The target is a DUF7793 domain-containing protein from Saprospira: MDELQKLGETQNSVFFLSVDGIIYIKTVNSMPLTKEVMQENFELVQKISLDLGRPLKVFAESSKMQRLNRCAREYMRSEEAKSYDQYVVGSALLTPNQLSKMLGNFIIGLRKQARPIKVFTNEVAALDWLKAL

The starting binder is a nanobody (VHH) of 120 residues: QVQLQESGGGLVQPGGSLRLSCAASGLTSNRGEMSWYRQAPGKERELVATTLGLLGSAQYADSVKGRFTISRDNAKNTVSLQMNSLKPEDTAVYYCNLKRYYRYEEYNYWGQGTQVTVSS

The site centers on the target's N-terminal segment, where the loop residues D2, E3 and L4 lead into a strand bearing Q5, K6 and L7. The binder's CDR1 loop meets target E3 and Q5, while CDR2 lies near target L7. CDR3 forms backbone hydrogen bonds with target D2 and L4, and reaches the target's aromatic F16 and Y24 and acidic E61 and E123.

Numbering is sequential along each chain, with no antibody scheme, and residues belong to the binder unless assigned to the target. All structures are computed models, and all outcomes are predictions rather than measurements. Each trial is compared with the reference, the best design so far.

## Trial 1: R31T

R31 in CDR1 rests against target E3, Q5 and V19. The binder bearing R31T is predicted to perform like the reference, so arginine stays. Threonine keeps the contact with target Q5 and hydrogen-bonds to target E3, which may compensate for its shorter reach.

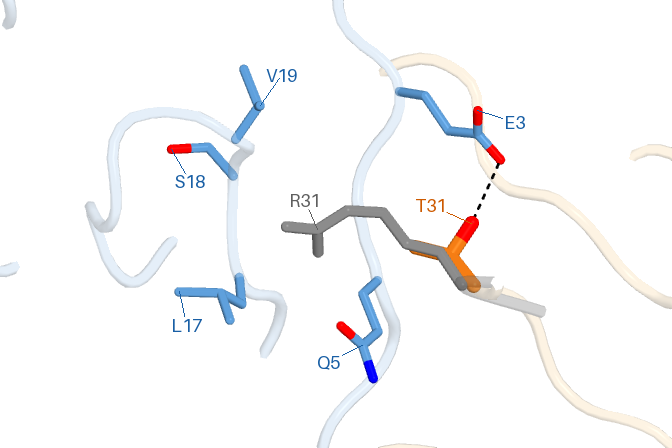
R31T near target E3, Q5 and V19, with the old side chain gray, the new one orange and target residues blue. Dashes in these pictures mark polar contacts in a single prediction; a bond that most other predictions lack is treated as absent in the text.

## Trial 2: A58R and Y102F

A58 in CDR2 has no consistent target contact, while Y102 in CDR3 lies against target E3. Under these substitutions, the modeled interface becomes stronger, and both enter the reference.

F102 touches target M1 as well as E3, whereas R58 has no stable partner in this model. A less polar ring may suit the target's methionine, but neither substitution is tested alone.

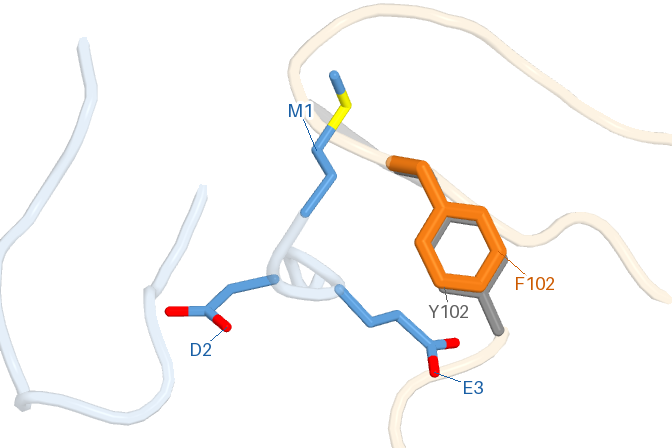
Y102F beside target M1, D2 and E3.

## Trial 3: L55G and F102K

L55 contacts target L7, and F102 contacts target M1 and E3. With this change, the binder's predicted hold is looser, and the pair is discarded.

G55 loses contact and K102 only grazes target D2, although L54 gains contacts with target L7 and L17. Each substitution removes a hydrophobic side chain, so either could be responsible.

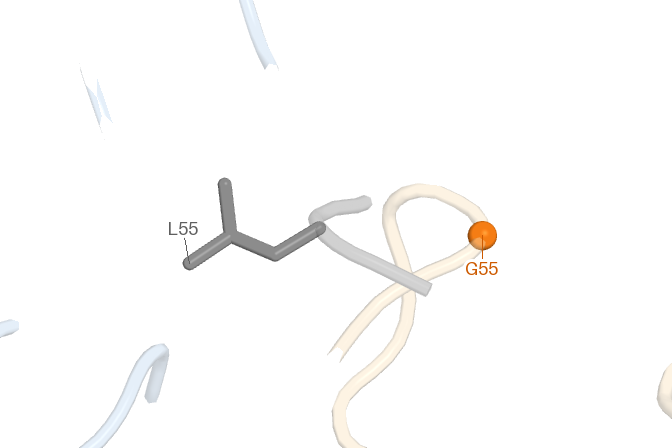
L55G, with the old binder laid onto the new pose and no target residue near enough to draw.

## Trial 4: S29T, G53R and G56D

S29 hydrogen-bonds to target E3, G53 brushes target Q5, and G56 has no regular partner. Together, the substitutions are predicted to be favorable for binding, and all are carried forward.

T29 preserves the hydrogen bond. R53 lies along target L7 and forms a salt bridge with target D51, while D56 just reaches target K47. Matching the charges on this target helix is a plausible benefit, though the credit belongs to the whole set.

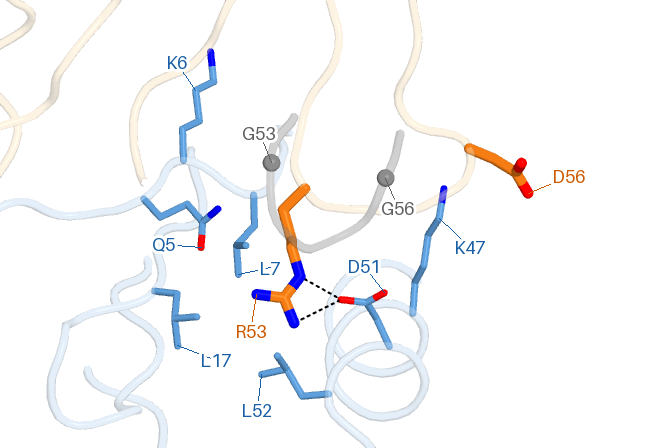
G53R and G56D with target L7, K47 and D51.

## Trial 5: G32A

G32 makes only glancing contact with target E3. Incorporating G32A is not expected to alter affinity appreciably, and glycine remains. Alanine finds no partner, and T29's hydrogen bond and R31's packing with target E3 disappear. These losses do not explain the neutral result.

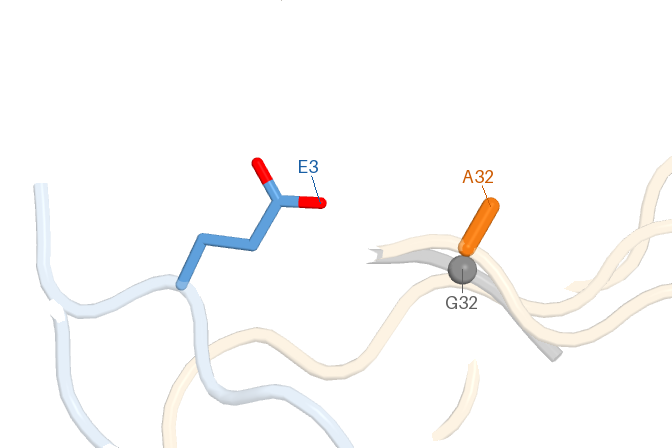
G32A near target E3.

## Trial 6: R53W and Y101F

R53 engages target L7 and D51. Y101 sits against target L4, K6 and F16, with a backbone hydrogen bond to that leucine. The substitutions are predicted to destabilize the complex and are dropped.

W53 touches target Q5 but cannot form a salt bridge. F101 keeps the backbone bond yet loses its packing against target L4, and some CDR1 contacts also vanish. The missing charge, the missing hydroxyl or both may matter.

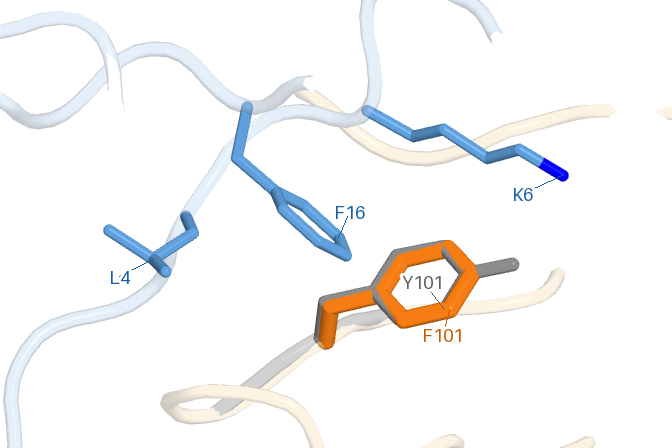
Y101F among target L4, K6 and F16.

## Trial 7: E33Y and Y104W

E33 skims target K6. Y104 nestles among target L4, F16, Y24, K26 and E61, hydrogen-bonding to the last. The binder bearing both substitutions underperforms the reference in the prediction and is set aside.

Y33 rests against target K6. W104 reaches target F59 but gives up target L4 and the hydrogen bond, and R103 loses its salt bridge to target E61. The larger ring may disturb these polar pairings, although E33Y could also contribute.

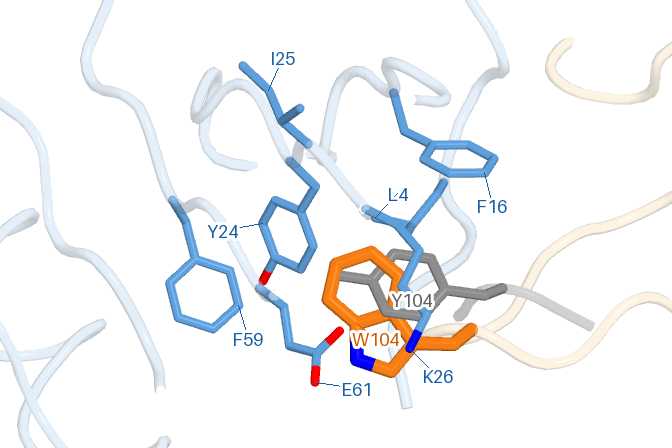
Y104W among target F16, Y24, K26, F59 and E61.

## Trial 8: F102K

In the current reference, F102 leans on target E3. Under F102K alone, the predicted interface becomes weaker, so phenylalanine is retained.

Lysine merely brushes target M1 and D2, and CDR1 loses contacts with target E3 and L17. An acidic neighborhood does not guarantee a salt bridge: a flat ring probably supports this loop better than a flexible charged chain.

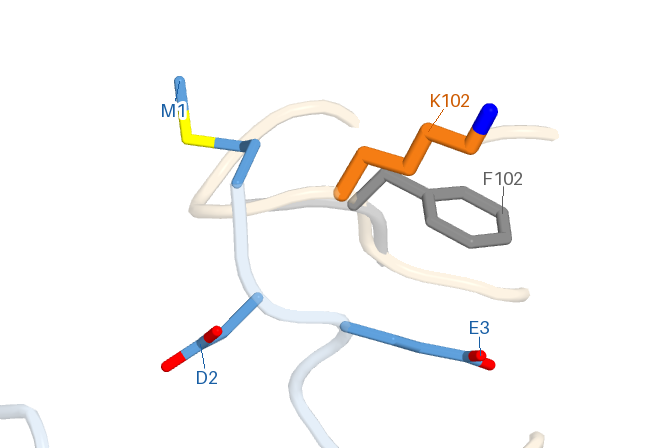
F102K beside target M1, D2 and E3.

## Trial 9: L52G, Y101F and F102Y

The binder's L52 covers target K6 and L7, Y101 meets target L4, K6 and F16, and F102 meets target E3. The computed effect of the change is a looser hold, and the reference stands.

G52 makes no lasting contact, F101 again loses packing with target L4, and Y102 still touches target E3. R53 also loses its salt bridge to target D51. Leucine may help position CDR2, but its effect cannot be separated from the ring changes.

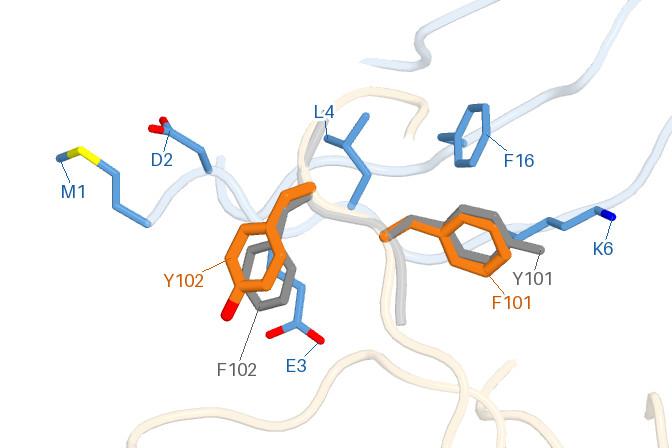
Y101F and F102Y with target E3, L4, K6 and F16.

## Trial 10: S57N and R103G

S57 lightly touches target L7, while R103 contacts target Y24 and forms salt bridges with target E61 and E123. The pair is predicted to be neutral for binding and is not adopted.

N57 has no stable partner, and G103 makes a backbone hydrogen bond with target D2. That bond may offset the lost salt bridges, which often contribute little when water competes for the charges.

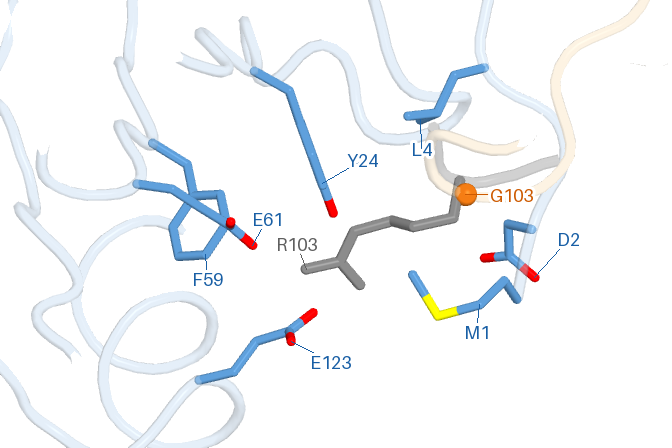
R103G with target D2, Y24, E61 and E123.

## Trial 11: L55T

L55 has no persistent target contact in this reference. Incorporating L55T leaves predicted affinity about the same, and leucine stays. Threonine is equally unengaged, which probably explains why a smaller, more polar residue is tolerated.

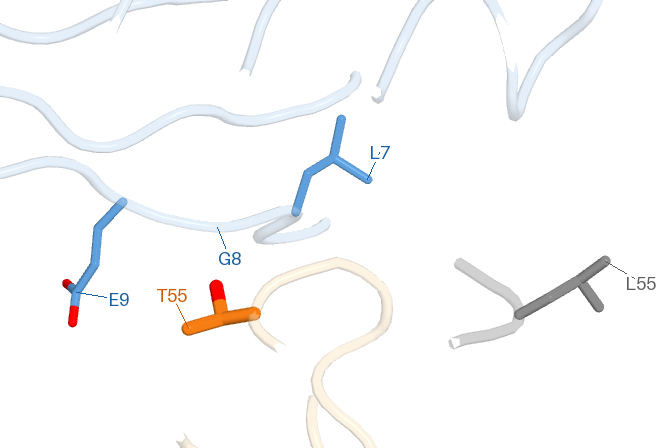
L55T near target L7, G8 and E9, with the old binder laid onto the new pose.

## Trial 12: R103Q and Y104D

R103 pairs with target E61 and E123, and Y104 occupies the surface around target F16, Y24 and E61. The predicted outcome is a greatly destabilized complex, and neither substitution is kept.

Q103 makes a backbone-mediated hydrogen bond with target K26, D104 loses contact, and R53's salt bridge to target D51 breaks. Since arginine's removal is tolerated in trial 10, suspicion falls on replacing the ring with a negative charge near target glutamates, though Y104D is not isolated.

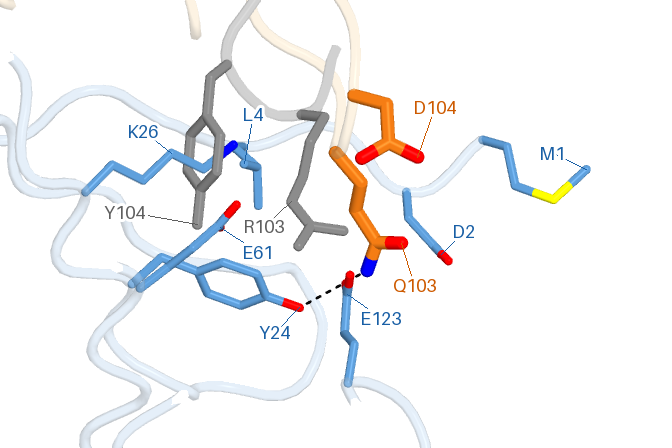
R103Q and Y104D with target Y24, K26, E61 and E123.

## Trial 13: E33S, L55N and R103N

E33 grazes target K6, L55 is unengaged, and R103 meets target Y24, E61 and E123. The binder bearing these substitutions is predicted to underperform the reference and is discarded.

S33 and N55 have no regular partners, and N103 touches target M1. Despite new CDR1 backbone bonds, L52 leaves target K6, R53 loses its salt bridge, and Y104 loses its hydrogen bond to target E61. The cost may therefore be indirect and spread across loops.

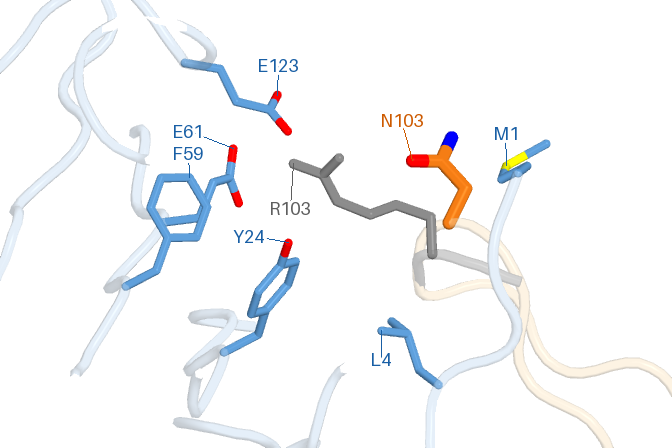
R103N with target M1, Y24, E61 and E123.

## Trial 14: E105S

E105 in CDR3 makes no sustained contact with the target. Under E105S, the modeled interface becomes stronger, and this design becomes the reference.

Serine makes no such contact either, but its neighbors rearrange. F102 gains target D2, R103 settles against target E123, and Y104 hydrogen-bonds to that glutamate while leaving target L4, F16 and Y24. Removing a negative charge plausibly eases repulsion between CDR3 and this acidic region.

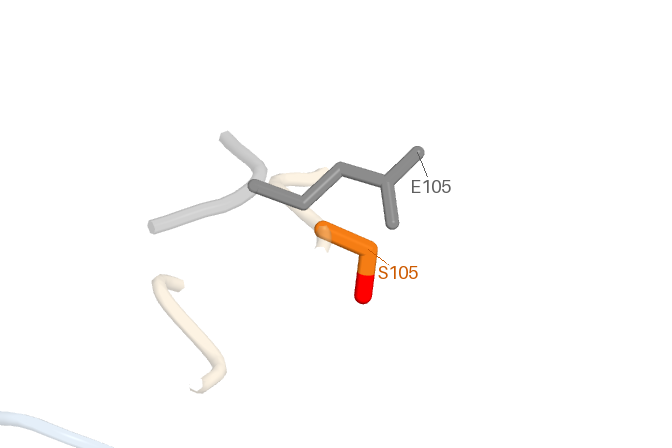
E105S, with no target residue close enough to draw.

## Trial 15: R31F, D56Q and Y101R

R31 hydrogen-bonds to the backbone of target E3 and L17, D56 now forms a salt bridge with target K47, and Y101 contacts target L4, K6 and F16. The change makes the predicted hold much looser and is rejected.

F31 spreads over the target but lacks arginine's hydrogen bonds, and Q56 loses the salt bridge. R101 keeps its backbone bond while placing a positive charge beside target K6. Lost polar pairings and added repulsion probably outweigh the extra packing.

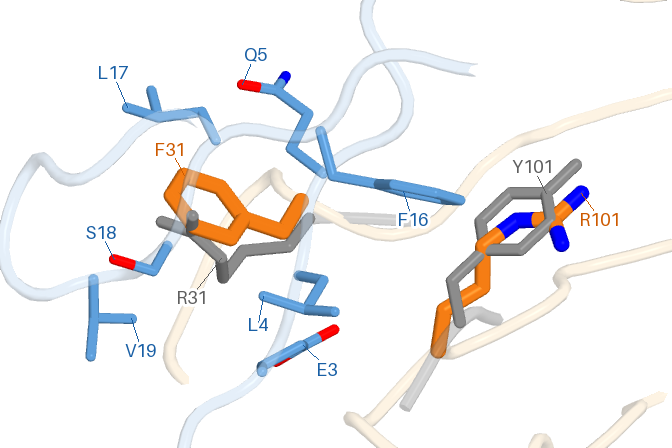
R31F and Y101R with target E3, L4, F16, L17 and V19.

## Trial 16: G32W and D56E

G32 sits at the edge of target E3, and D56 pairs with target K47. The substitutions are predicted to be strongly unfavorable for binding, so the reference is unchanged.

Neither new side chain holds a target contact. Glutamate preserves the charge but not the salt bridge, suggesting that length matters. Tryptophan may also be too bulky for a position that tolerates alanine.

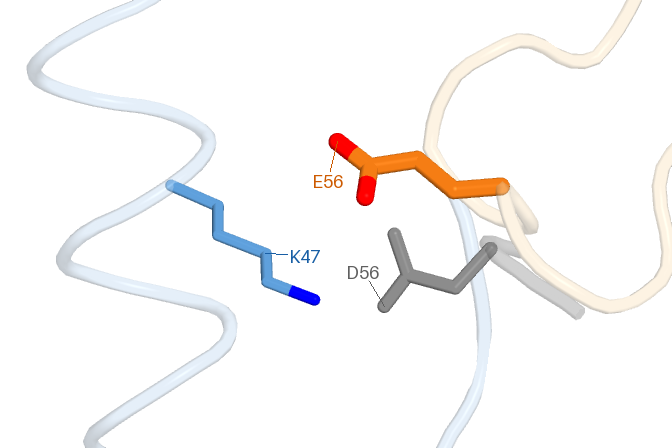
D56E near target K47.

## Trial 17: R53Y and L55Y

R53 pairs with target D51, and L55 now lies against target G8 and E9. The computed outcome is a less stable complex, and both substitutions are dropped.

Y53 scarcely reaches target Q5, while Y55 shifts to target L7, I48 and D51. The salt bridges from R53 and D56 disappear, and aromatic packing appears to be an inadequate replacement.

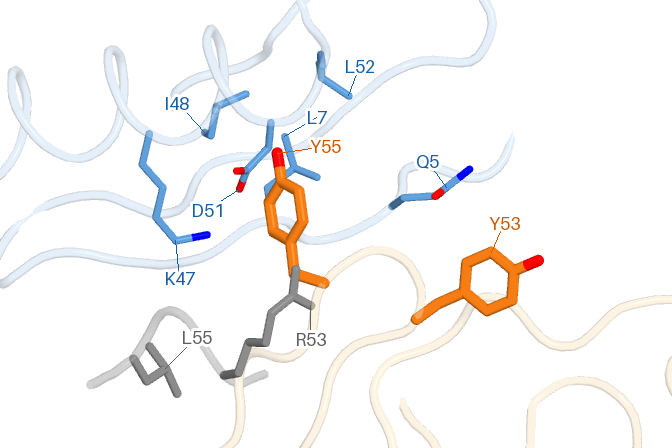
R53Y and L55Y near target Q5, L7, I48 and D51, with the old binder laid onto the new pose.

## Trial 18: R53K, D56N and F102R

R53 and D56 pair with target D51 and K47, respectively, and F102 covers target D2 and E3. Incorporating these substitutions is expected to reduce affinity sharply, and none is kept.

K53 only brushes target Q5, and N56 has no partner. New salt bridges join R102 to target E3 and E33 to target K6, but apparently cannot repay the loss of the helix pairings and the phenyl ring.

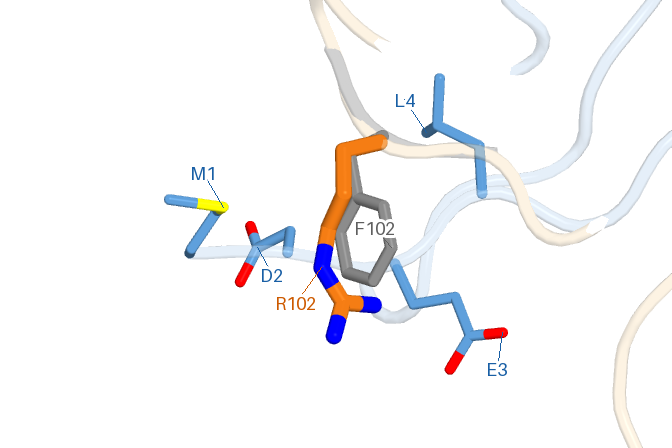
F102R with target M1, D2, E3 and L4.

## The resulting design

The best design is the reference from trial 14, carrying S29T, G53R, G56D, A58R, Y102F and E105S: QVQLQESGGGLVQPGGSLRLSCAASGLTTNRGEMSWYRQAPGKERELVATTLRLLDSRQYADSVKGRFTISRDNAKNTVSLQMNSLKPEDTAVYYCNLKRYFRYSEYNYWGQGTQVTVSS

It is predicted to bind far better than the starting nanobody, and its interface is modeled with confidence. R58, unengaged when introduced, here forms a salt bridge with target E9 and hydrogen-bonds to its backbone.

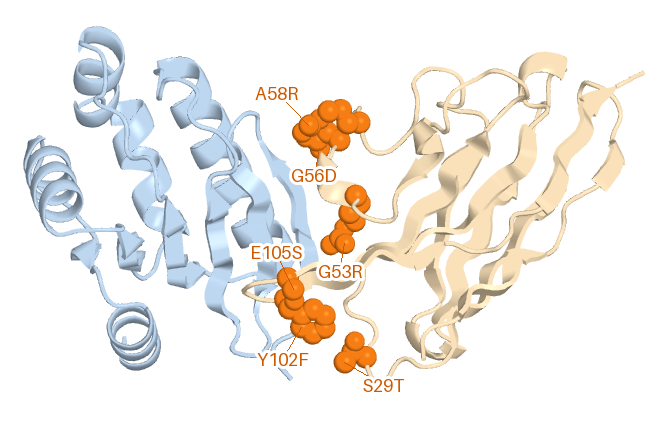
The final complex, with the target pale blue, the binder pale orange and side chains that differ from the start as orange spheres.

## What the target wants

Along the target's N-terminal segment, the predictions favor aromatic packing supported by hydrogen bonds. Y101 pairs with the backbone of target L4 and covers target K6 and F16, while F102 lies against target D2 and E3. A small hydroxyl side chain at position 29 and arginines at 31 and 100 supply polar partners for target E3.

In CDR2, the favored pattern is complementary charge with suitable reach: R53 for target D51, D56 for target K47, and R58 for target E9, with leucines 52, 54 and 55 against the target's strand. These charges are tested only in combinations, so their individual worth is uncertain. Near the target's acidic E61 and E123, the predictions favor tyrosine at 104 and neutral serine over glutamate at 105, while R103 appears less essential than its salt bridges suggest.

The predictions argue against lysine at 102 and, less directly, against arginine at 101, aspartate at 104, great bulk at 32, and replacements at 53 or 56 that give up the salt bridges to the target's helix, even when they preserve the charge.